# Editing a minibinder against UDP-N-acetylmuramoylalanine--D-glutamate ligase

The target is UDP-N-acetylmuramoylalanine--D-glutamate ligase from Paenibacillus, possibly a single domain of it.

Target sequence: MTIYIEFCTSNSYFGTDQALQKLEGQYDCQVIEYGCLTSCGQCYLMPFAYVDGDWVEAPTAEELYDKICRRLEALAEGREPED

Starting binder: SSERKRKAARKFVIAIIRGDDAEMRRLINEAGEDEARYYMALLGLSYARVARRKRGRHEEAERVARIIERLIEEGIRNEEYRRELLEIVRIIRQ

This is the structural model for those sequences.
């Protein structure tokens, strides 16, 4: 079952786009990037993504990637993911 | 309920990506109002723009633009929303 991971293009400022692209080669997931809906961008404060519809955030793109990996592994095993 | 409208728009884009026509129709009907459908259309076009400009997926962007154009024609009555969205459709298709 494919997991959808969604983020907005303004978050690429933190390197989020490059970090998350690596997930598609490692897990059955698809990364969806949206263009900015407002010029101010509400997501400029820290790296984030929606993973299977749930908001996930971290202080760096690298930590976000690790957090998402753990979440995808939990979901694949049928466990409830932790923050 | 802005958060609800944004969540529905995300589900709608995923339905487009999956090619799930029944889910697309269900979400459009559930939204009901022009503003909710506007969010769906806008988010769909934001995806299409990235697909074309950043990923080079021209056929995918065109497919999404056609779906959104139909949503605008059949499901959005507000004149300003329609004008804004159709302009974005035109830009993406160039």
């Amino acid at each position: 079952m494919t997991i959808y991971i969604e983020f907005c293009t303004s978050n690429s400022y933190f390197g989020t786009d490059q970090a998350l692209q690596k997930l598609e080669g490692q897990y059955d997931c698809q990364v969806i990037e949206y263009g900015c809906l407002t010029s101010c961008g509400q997501c400029y404060l820290m790296p984030f993504a929606y993973v299977d519809g749930d908001w996930v955030e971290a202080p760096t793109a690298e930590e976000l990637y690790d957090k998402i990996c753990r979440r995808l592994e939990a979901l694949a095993e049928g466990r409830e993911p932790e923050d | 309920s802005s958060e609800r409208k944004r969540k529905a728009a995300r589900k709608f884009v995923i339905a487009i990506i999956r090619g799930d026509d029944a889910e697309m129709r269900r979400l459009i009907n559930e939204a009901g109002e022009d503003e909710a459908r506007y969010y769906m259309a806008l988010l769909g076009l934001s995806y299409a723009r990235v697909a074309r400009r950043k990923r080079g997926r021209h056929e995918e962007a065109e497919r999404v633009a056609r779906i959104i154009e139909r949503l605008i024609e059949e499901g959005i009555r507000n004149e300003e929303y329609r004008r804004e969205l159709l302009e974005i459709v035109r830009i993406i298709r160039q």

All structures and outcomes here were computed, and none was measured by experiment.

## 1. Ile17Glu and Tyr47His

This variant of the starting binder carried Ile17Glu and Tyr47His, and it was predicted to bind far more loosely. Ile17, on helix 1, had rested against target Ile32, while Tyr47, on helix 3, had covered target Ile32 and Tyr34. The variant could not be placed reliably on the target. Bringing a charge and a smaller polar ring to this hydrophobic strand surface was probably costly. The starting design remained the template, the best design so far.

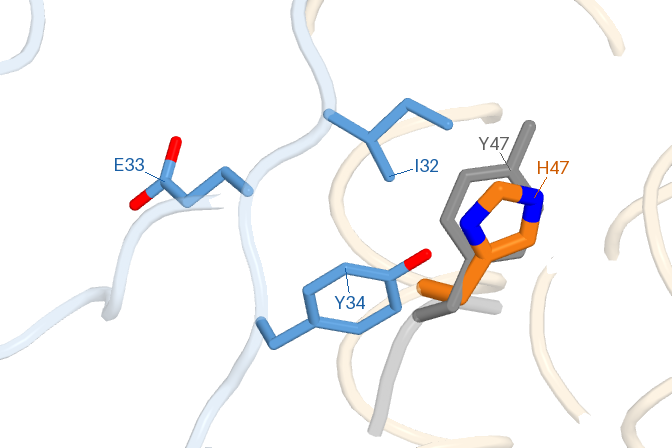
Tyr47His near target Ile32, Glu33 and Tyr34, with the old side chain in gray, the new one in orange and target residues in blue. Here and below, any dashes link polar atoms that lie close in one sampled model; the text goes by what most predictions agree on, which may be fewer bonds.

## 2. Val13Phe and Ser46Ala

Against the template, Val13Phe with Ser46Ala was predicted to make a much poorer binder. Val13 had touched target Tyr34, and Ser46 had sat against target Gly35, the two joined by a backbone hydrogen bond. No dependable complex emerged. Alanine can make the same backbone bond, so crowding by phenylalanine is a plausible cause, though the lost serine hydroxyl may also have mattered. Neither edit was kept.

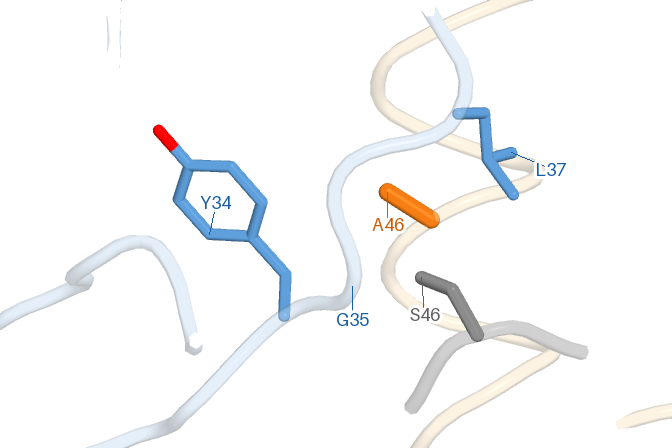
Ser46Ala beside target Tyr34, Gly35 and Leu37.

## 3. Arg10Ile and Arg55Lys

For Arg10Ile with Arg55Lys, the computed verdict was destabilizing for binding. Arg10, on helix 1, had formed a salt bridge with target Glu6 and leaned on target Tyr50, whereas Arg55 had only grazed target Gln21. The variant's binding position was uncertain. Isoleucine cannot pair with a carboxylate, making position 10 the likelier cause. The template stood.

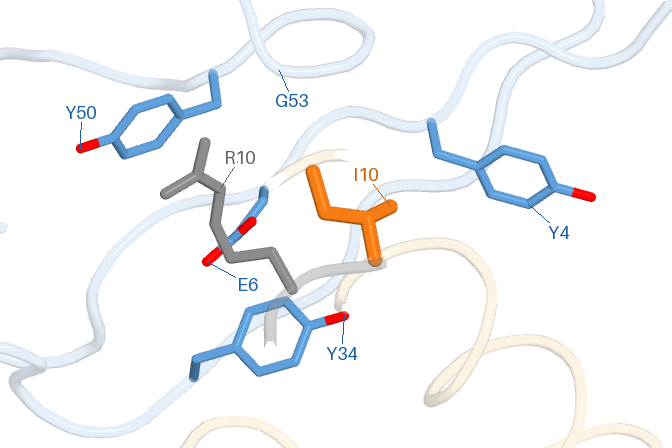
Arg10Ile with target Tyr4, Glu6, Tyr34, Tyr50 and Gly53.

## 4. Ala36Ser

Grafting Ala36Ser onto the template left its predicted grip about the same. Neither side chain at this helix 3 position made lasting contact with the target, so the added hydroxyl apparently had no partner there. Ala36 was retained.

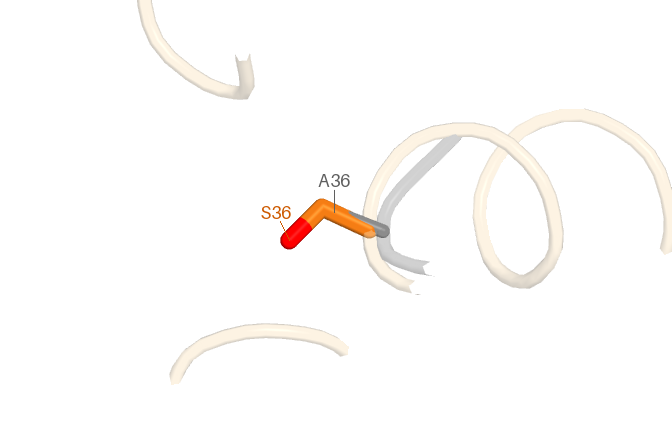
Ala36Ser, with no target residue close enough to be drawn.

## 5. Arg6Tyr

Arg6Tyr was predicted to be better. Arg6, on helix 1, had made no persistent contact, but the tyrosine lay against target Thr38 and Tyr50. Elsewhere, Arg10 reached target Tyr34, Ile14 reached target Ile32, and Ser46 gained a hydrogen bond to the backbone of target Gly35. A broad, fairly rigid ring probably extended the interface where a flexible arginine had not settled. This variant became the template.

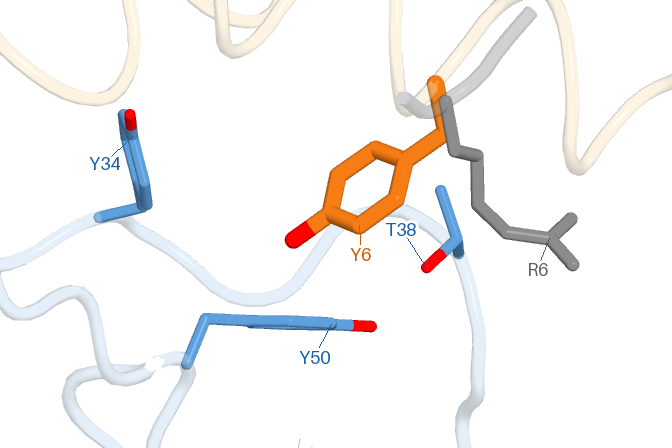
Arg6Tyr next to target Tyr34, Thr38 and Tyr50.

## 6. Ile17Phe and Leu42Lys

With Ile17Phe and Leu42Lys, the binder was predicted to hold the target more tightly than the template did. Phe17 kept isoleucine's contact with target Ile32 and also reached target Tyr4. Lys42, on helix 3, gave up leucine's contact with target Leu37.

Other binder residues adjusted: Val13 met target Ile32, and Ser46 and Lys54 hydrogen-bonded to the target's Cys36 backbone and Thr9, respectively. Tyr6, Arg10 and Ile14 lost touch with target Tyr50, Tyr34 and Ile32, in that order. The larger ring bridging two strand residues seems the likelier source of the gain, but it was not tested alone. Both edits were carried forward.

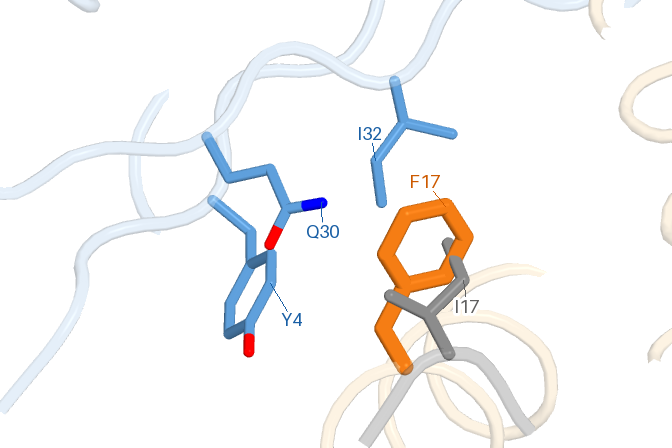
Ile17Phe against target Tyr4, Gln30 and Ile32.

## 7. Lys42Leu and Arg55Asn

Lys42Leu with Arg55Asn was expected to leave the binder better than the template. The restored Leu42 again met target Leu37. Arg55, which in this template formed salt bridges with target Asp17 and Glu33, gave way to an asparagine hydrogen-bonded to target Glu33.

Tyr6 also reached target Leu37 and Ser46 nestled against target Gly35, while the hydrogen bonds gained in variant 6 disappeared. Renewed hydrophobic contact may have outweighed the lost charge pairing, or asparagine may have fitted better. Both edits entered the template.

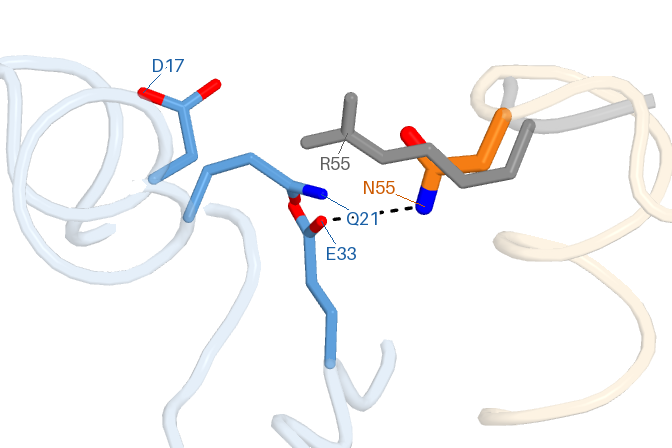
Arg55Asn near target Asp17, Gln21 and Glu33.

## 8. Arg10Val and Lys54Thr

The change to Arg10Val and Lys54Thr was computed to be strongly destabilizing for binding. Val10 touched target Glu6, Tyr50 and Gly53, but lacked arginine's salt bridge and its contact with target Tyr34. Lys54, on helix 3, had paired with target Asp17 and Glu33 and hydrogen-bonded to target Ser12; threonine made no stable contact.

The binder shifted, bringing its N-terminal residues to target Cys40, Gln42 and Trp55, while Val13 left target Ile32 and Tyr34, and Ile14 left target Glu6. The two positive side chains had probably helped hold it in register on the acidic surface. The variant was discarded.

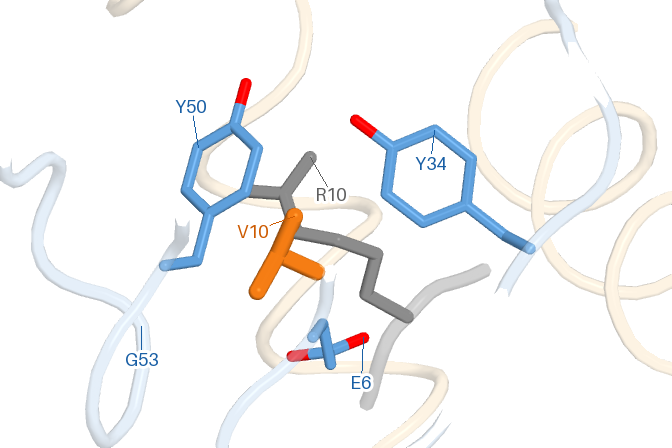
Arg10Val among target Glu6, Tyr34, Tyr50 and Gly53.

## 9. Tyr39Glu and Ala65Ile

Adding Tyr39Glu and Ala65Ile improved the template's predicted grip. Neither position, on helices 3 and 4 respectively, held a contact with the target before or after, and Tyr6 merely traded target Leu37 for target Tyr50. The contacts do not explain the gain, though an effect on the binder's own fold is possible. This variant became the template.

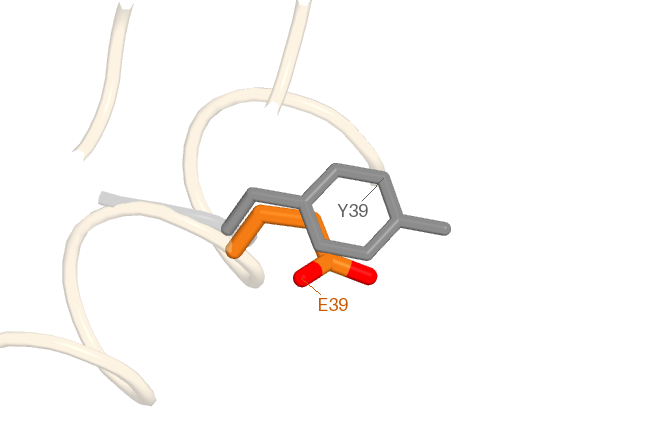
Tyr39Glu, with no target residue near enough to show.

## 10. Ile14Gln and Val50Asp

For Ile14Gln with Val50Asp, the computed call was far worse. Ile14 had lain against target Tyr4 and Glu6, and Val50 against target Thr9 and Glu33. The variant had no well-defined placement. Both edits removed hydrophobic surface, and aspartate would also bring a negative charge beside target Glu33, probably repelling it. Neither was adopted.

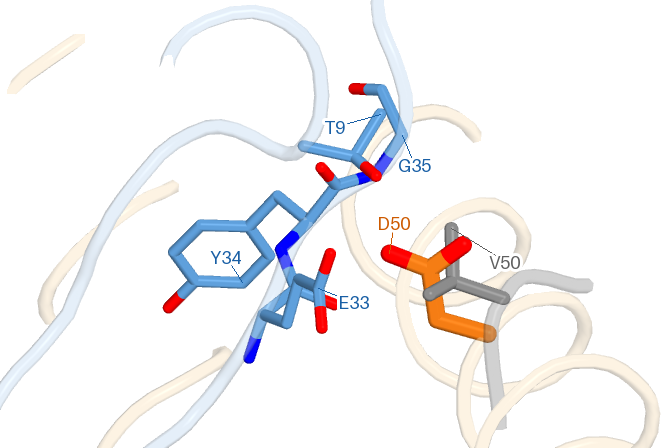
Val50Asp, with the variant laid onto the earlier design's pose, near target Thr9, Glu33, Tyr34 and Gly35.

## 11. Arg10Leu and Leu43Glu

The variant carrying Arg10Leu and Leu43Glu was modelled as a much looser binder than the template, and its position on the target was unresolved. Leucine could not replace Arg10's salt bridge with target Glu6. Leu43 had sat against target Tyr34 and Leu37, where a glutamate would likely be shielded from water without a compensating charge. Either edit could explain the loss, and both were dropped.

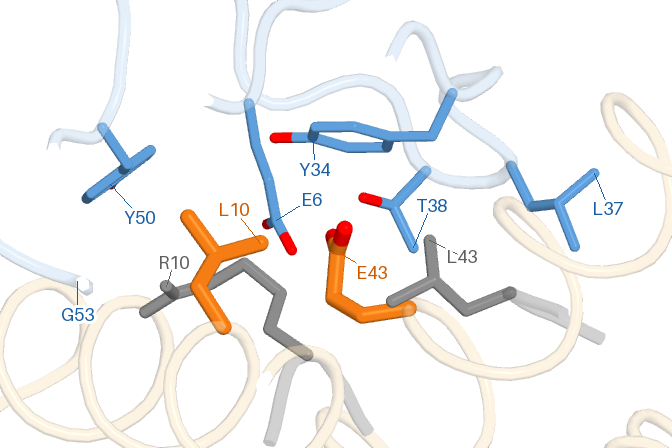
Arg10Leu and Leu43Glu with target Glu6, Tyr34, Leu37, Thr38, Tyr50 and Gly53.

## 12. Arg10Asn and Arg18Phe

Relative to the template, Arg10Asn with Arg18Phe was predicted to give a far poorer binder. Arg10 had spanned target Glu6, Tyr34 and Tyr50, and Arg18 had rested on target Tyr4. No trustworthy bound arrangement was found. Asparagine is polar but short and uncharged, so polarity alone may not suffice at position 10, although Phe18 could share the blame. The template was unchanged.

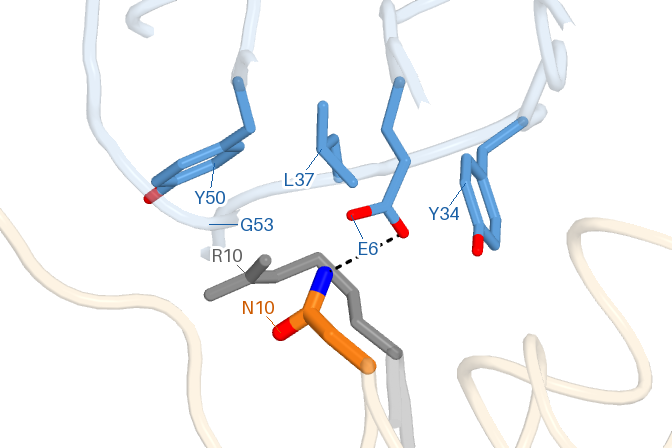
Arg10Asn beside target Glu6, Tyr34, Leu37, Tyr50 and Gly53.

## 13. Tyr6Ile and Ile14Phe

Tyr6Ile with Ile14Phe was judged, in the prediction, to destabilize binding greatly. Ile6 lost tyrosine's contact with target Tyr50. Phe14 kept target Tyr4 and Glu6 and added target Ile32, yet Arg10, Val13 and Arg18 lost target Tyr34, Ile32 and Tyr4, respectively. A new hydrogen bond from Ser46 to the backbone of target Cys36 did not compensate. The bulkier ring may have displaced its helix 1 neighbours just as the anchor at position 6 vanished. The edits were set aside.

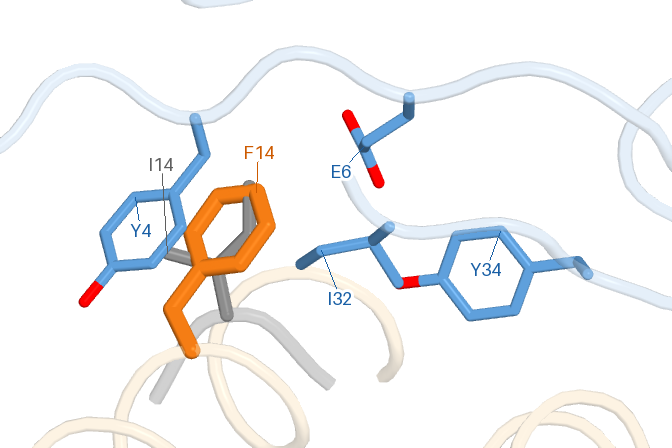
Ile14Phe against target Tyr4, Glu6, Ile32 and Tyr34.

## 14. Tyr6Arg and Ser46Glu

Grafting Tyr6Arg and Ser46Glu onto the template loosened its predicted grip. Arg6 exchanged the contact with target Tyr50 for a hydrogen bond to the backbone of target Leu37. Glu46 kept the backbone pairing with target Gly35 and bonded to the backbone of target Cys36, but lost serine's additional bond to Gly35 and its contact with target Leu37. Arg10, Val13 and Leu42 also lost contacts. Reversing the helpful edit of variant 5 may explain the result, so glutamate's own effect is unclear. Neither edit was retained.

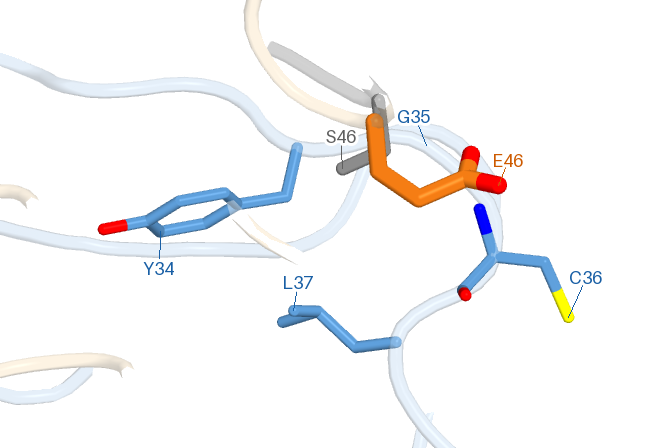
Ser46Glu alongside target Tyr34, Gly35, Cys36 and Leu37.

## 15. Lys54Arg

Lys54Arg was predicted to be worse. Lysine had engaged target Ser12, Asp17 and Glu33, whereas arginine only hydrogen-bonded to target Thr9. Ser46 also lost a hydrogen bond to the backbone of target Gly35. Since the charge was conserved, shape probably mattered: lysine's compact ammonium group seems to fit where a broad guanidinium does not. Lys54 stayed.

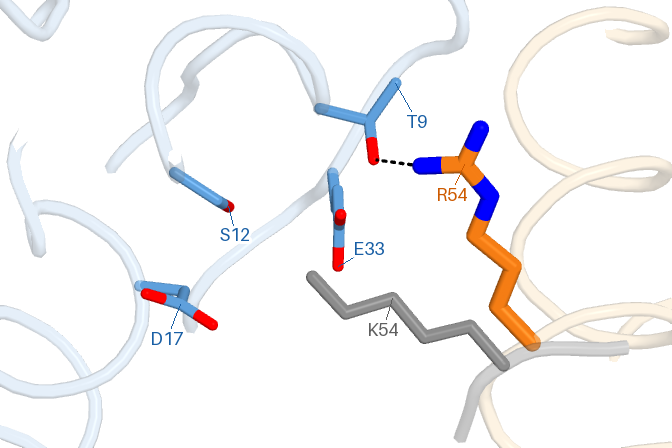
Lys54Arg among target Thr9, Ser12, Asp17 and Glu33.

## 16. Tyr6Arg and Phe17Ile

With Tyr6Arg and Phe17Ile, the binder was computed to be far looser than the template. Arg6 left target Tyr50 and only brushed target Leu37, while Ile17 kept target Ile32 but no longer reached target Tyr4. Arg10, Val13 and Leu42 lost target Tyr34, Ile32 and Leu37, respectively, despite new contacts from Arg10, Ser46 and Val50. The result supports the value of the two rings without separating their contributions. The template was kept.

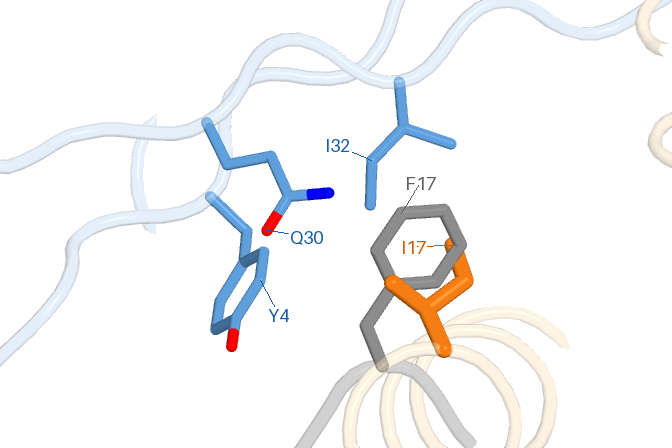
Phe17Ile near target Tyr4, Gln30 and Ile32.

## The final design

The best design was variant 9, which differed from the start by Arg6Tyr, Ile17Phe, Tyr39Glu, Arg55Asn and Ala65Ile. It was predicted to bind far better than the starting binder, with a confidently modelled interface.

Final binder: SSERKYKAARKFVIAIFRGDDAEMRRLINEAGEDEARYEMALLGLSYARVARRKNGRHEEAERVIRIIERLIEEGIRNEEYRRELLEIVRIIRQ

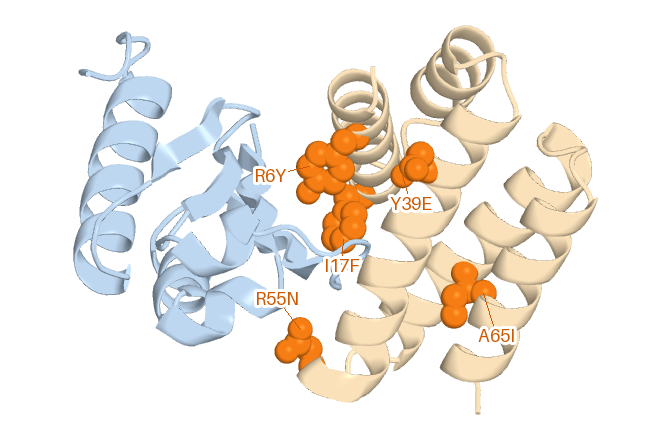
The whole final complex, with the target in pale blue, the binder in pale orange and the side chains that differ from the start as orange spheres.

## What this target wants from a binder

The predictions favor hydrophobic cover from helices 1 and 3 over target Tyr4, Ile32, Tyr34 and Leu37. Binder Val13, Ile14, Phe17, Leu42, Leu43 and Tyr47 supplied it, with Arg18 also against target Tyr4 and Val50 beside target Thr9 and Glu33. Aromatic rings were favored at position 6, facing target Tyr50, and probably at 17, but variants with phenylalanine at 13 or 14 fared badly.

They also favor well-placed polar groups: Arg10 for target Glu6, lysine specifically at 54 for target Ser12, Asp17 and Glu33, and Ser46 against the backbone of target Gly35. At 55, a neutral asparagine sufficed to engage target Glu33.

The predictions argue against replacing Arg10 or Lys54, and against acidic or polar substitutions at 14, 17, 43, 47 and 50. Most of these warnings rest on paired edits; only the preferences for tyrosine over arginine at 6 and lysine over arginine at 54 were isolated.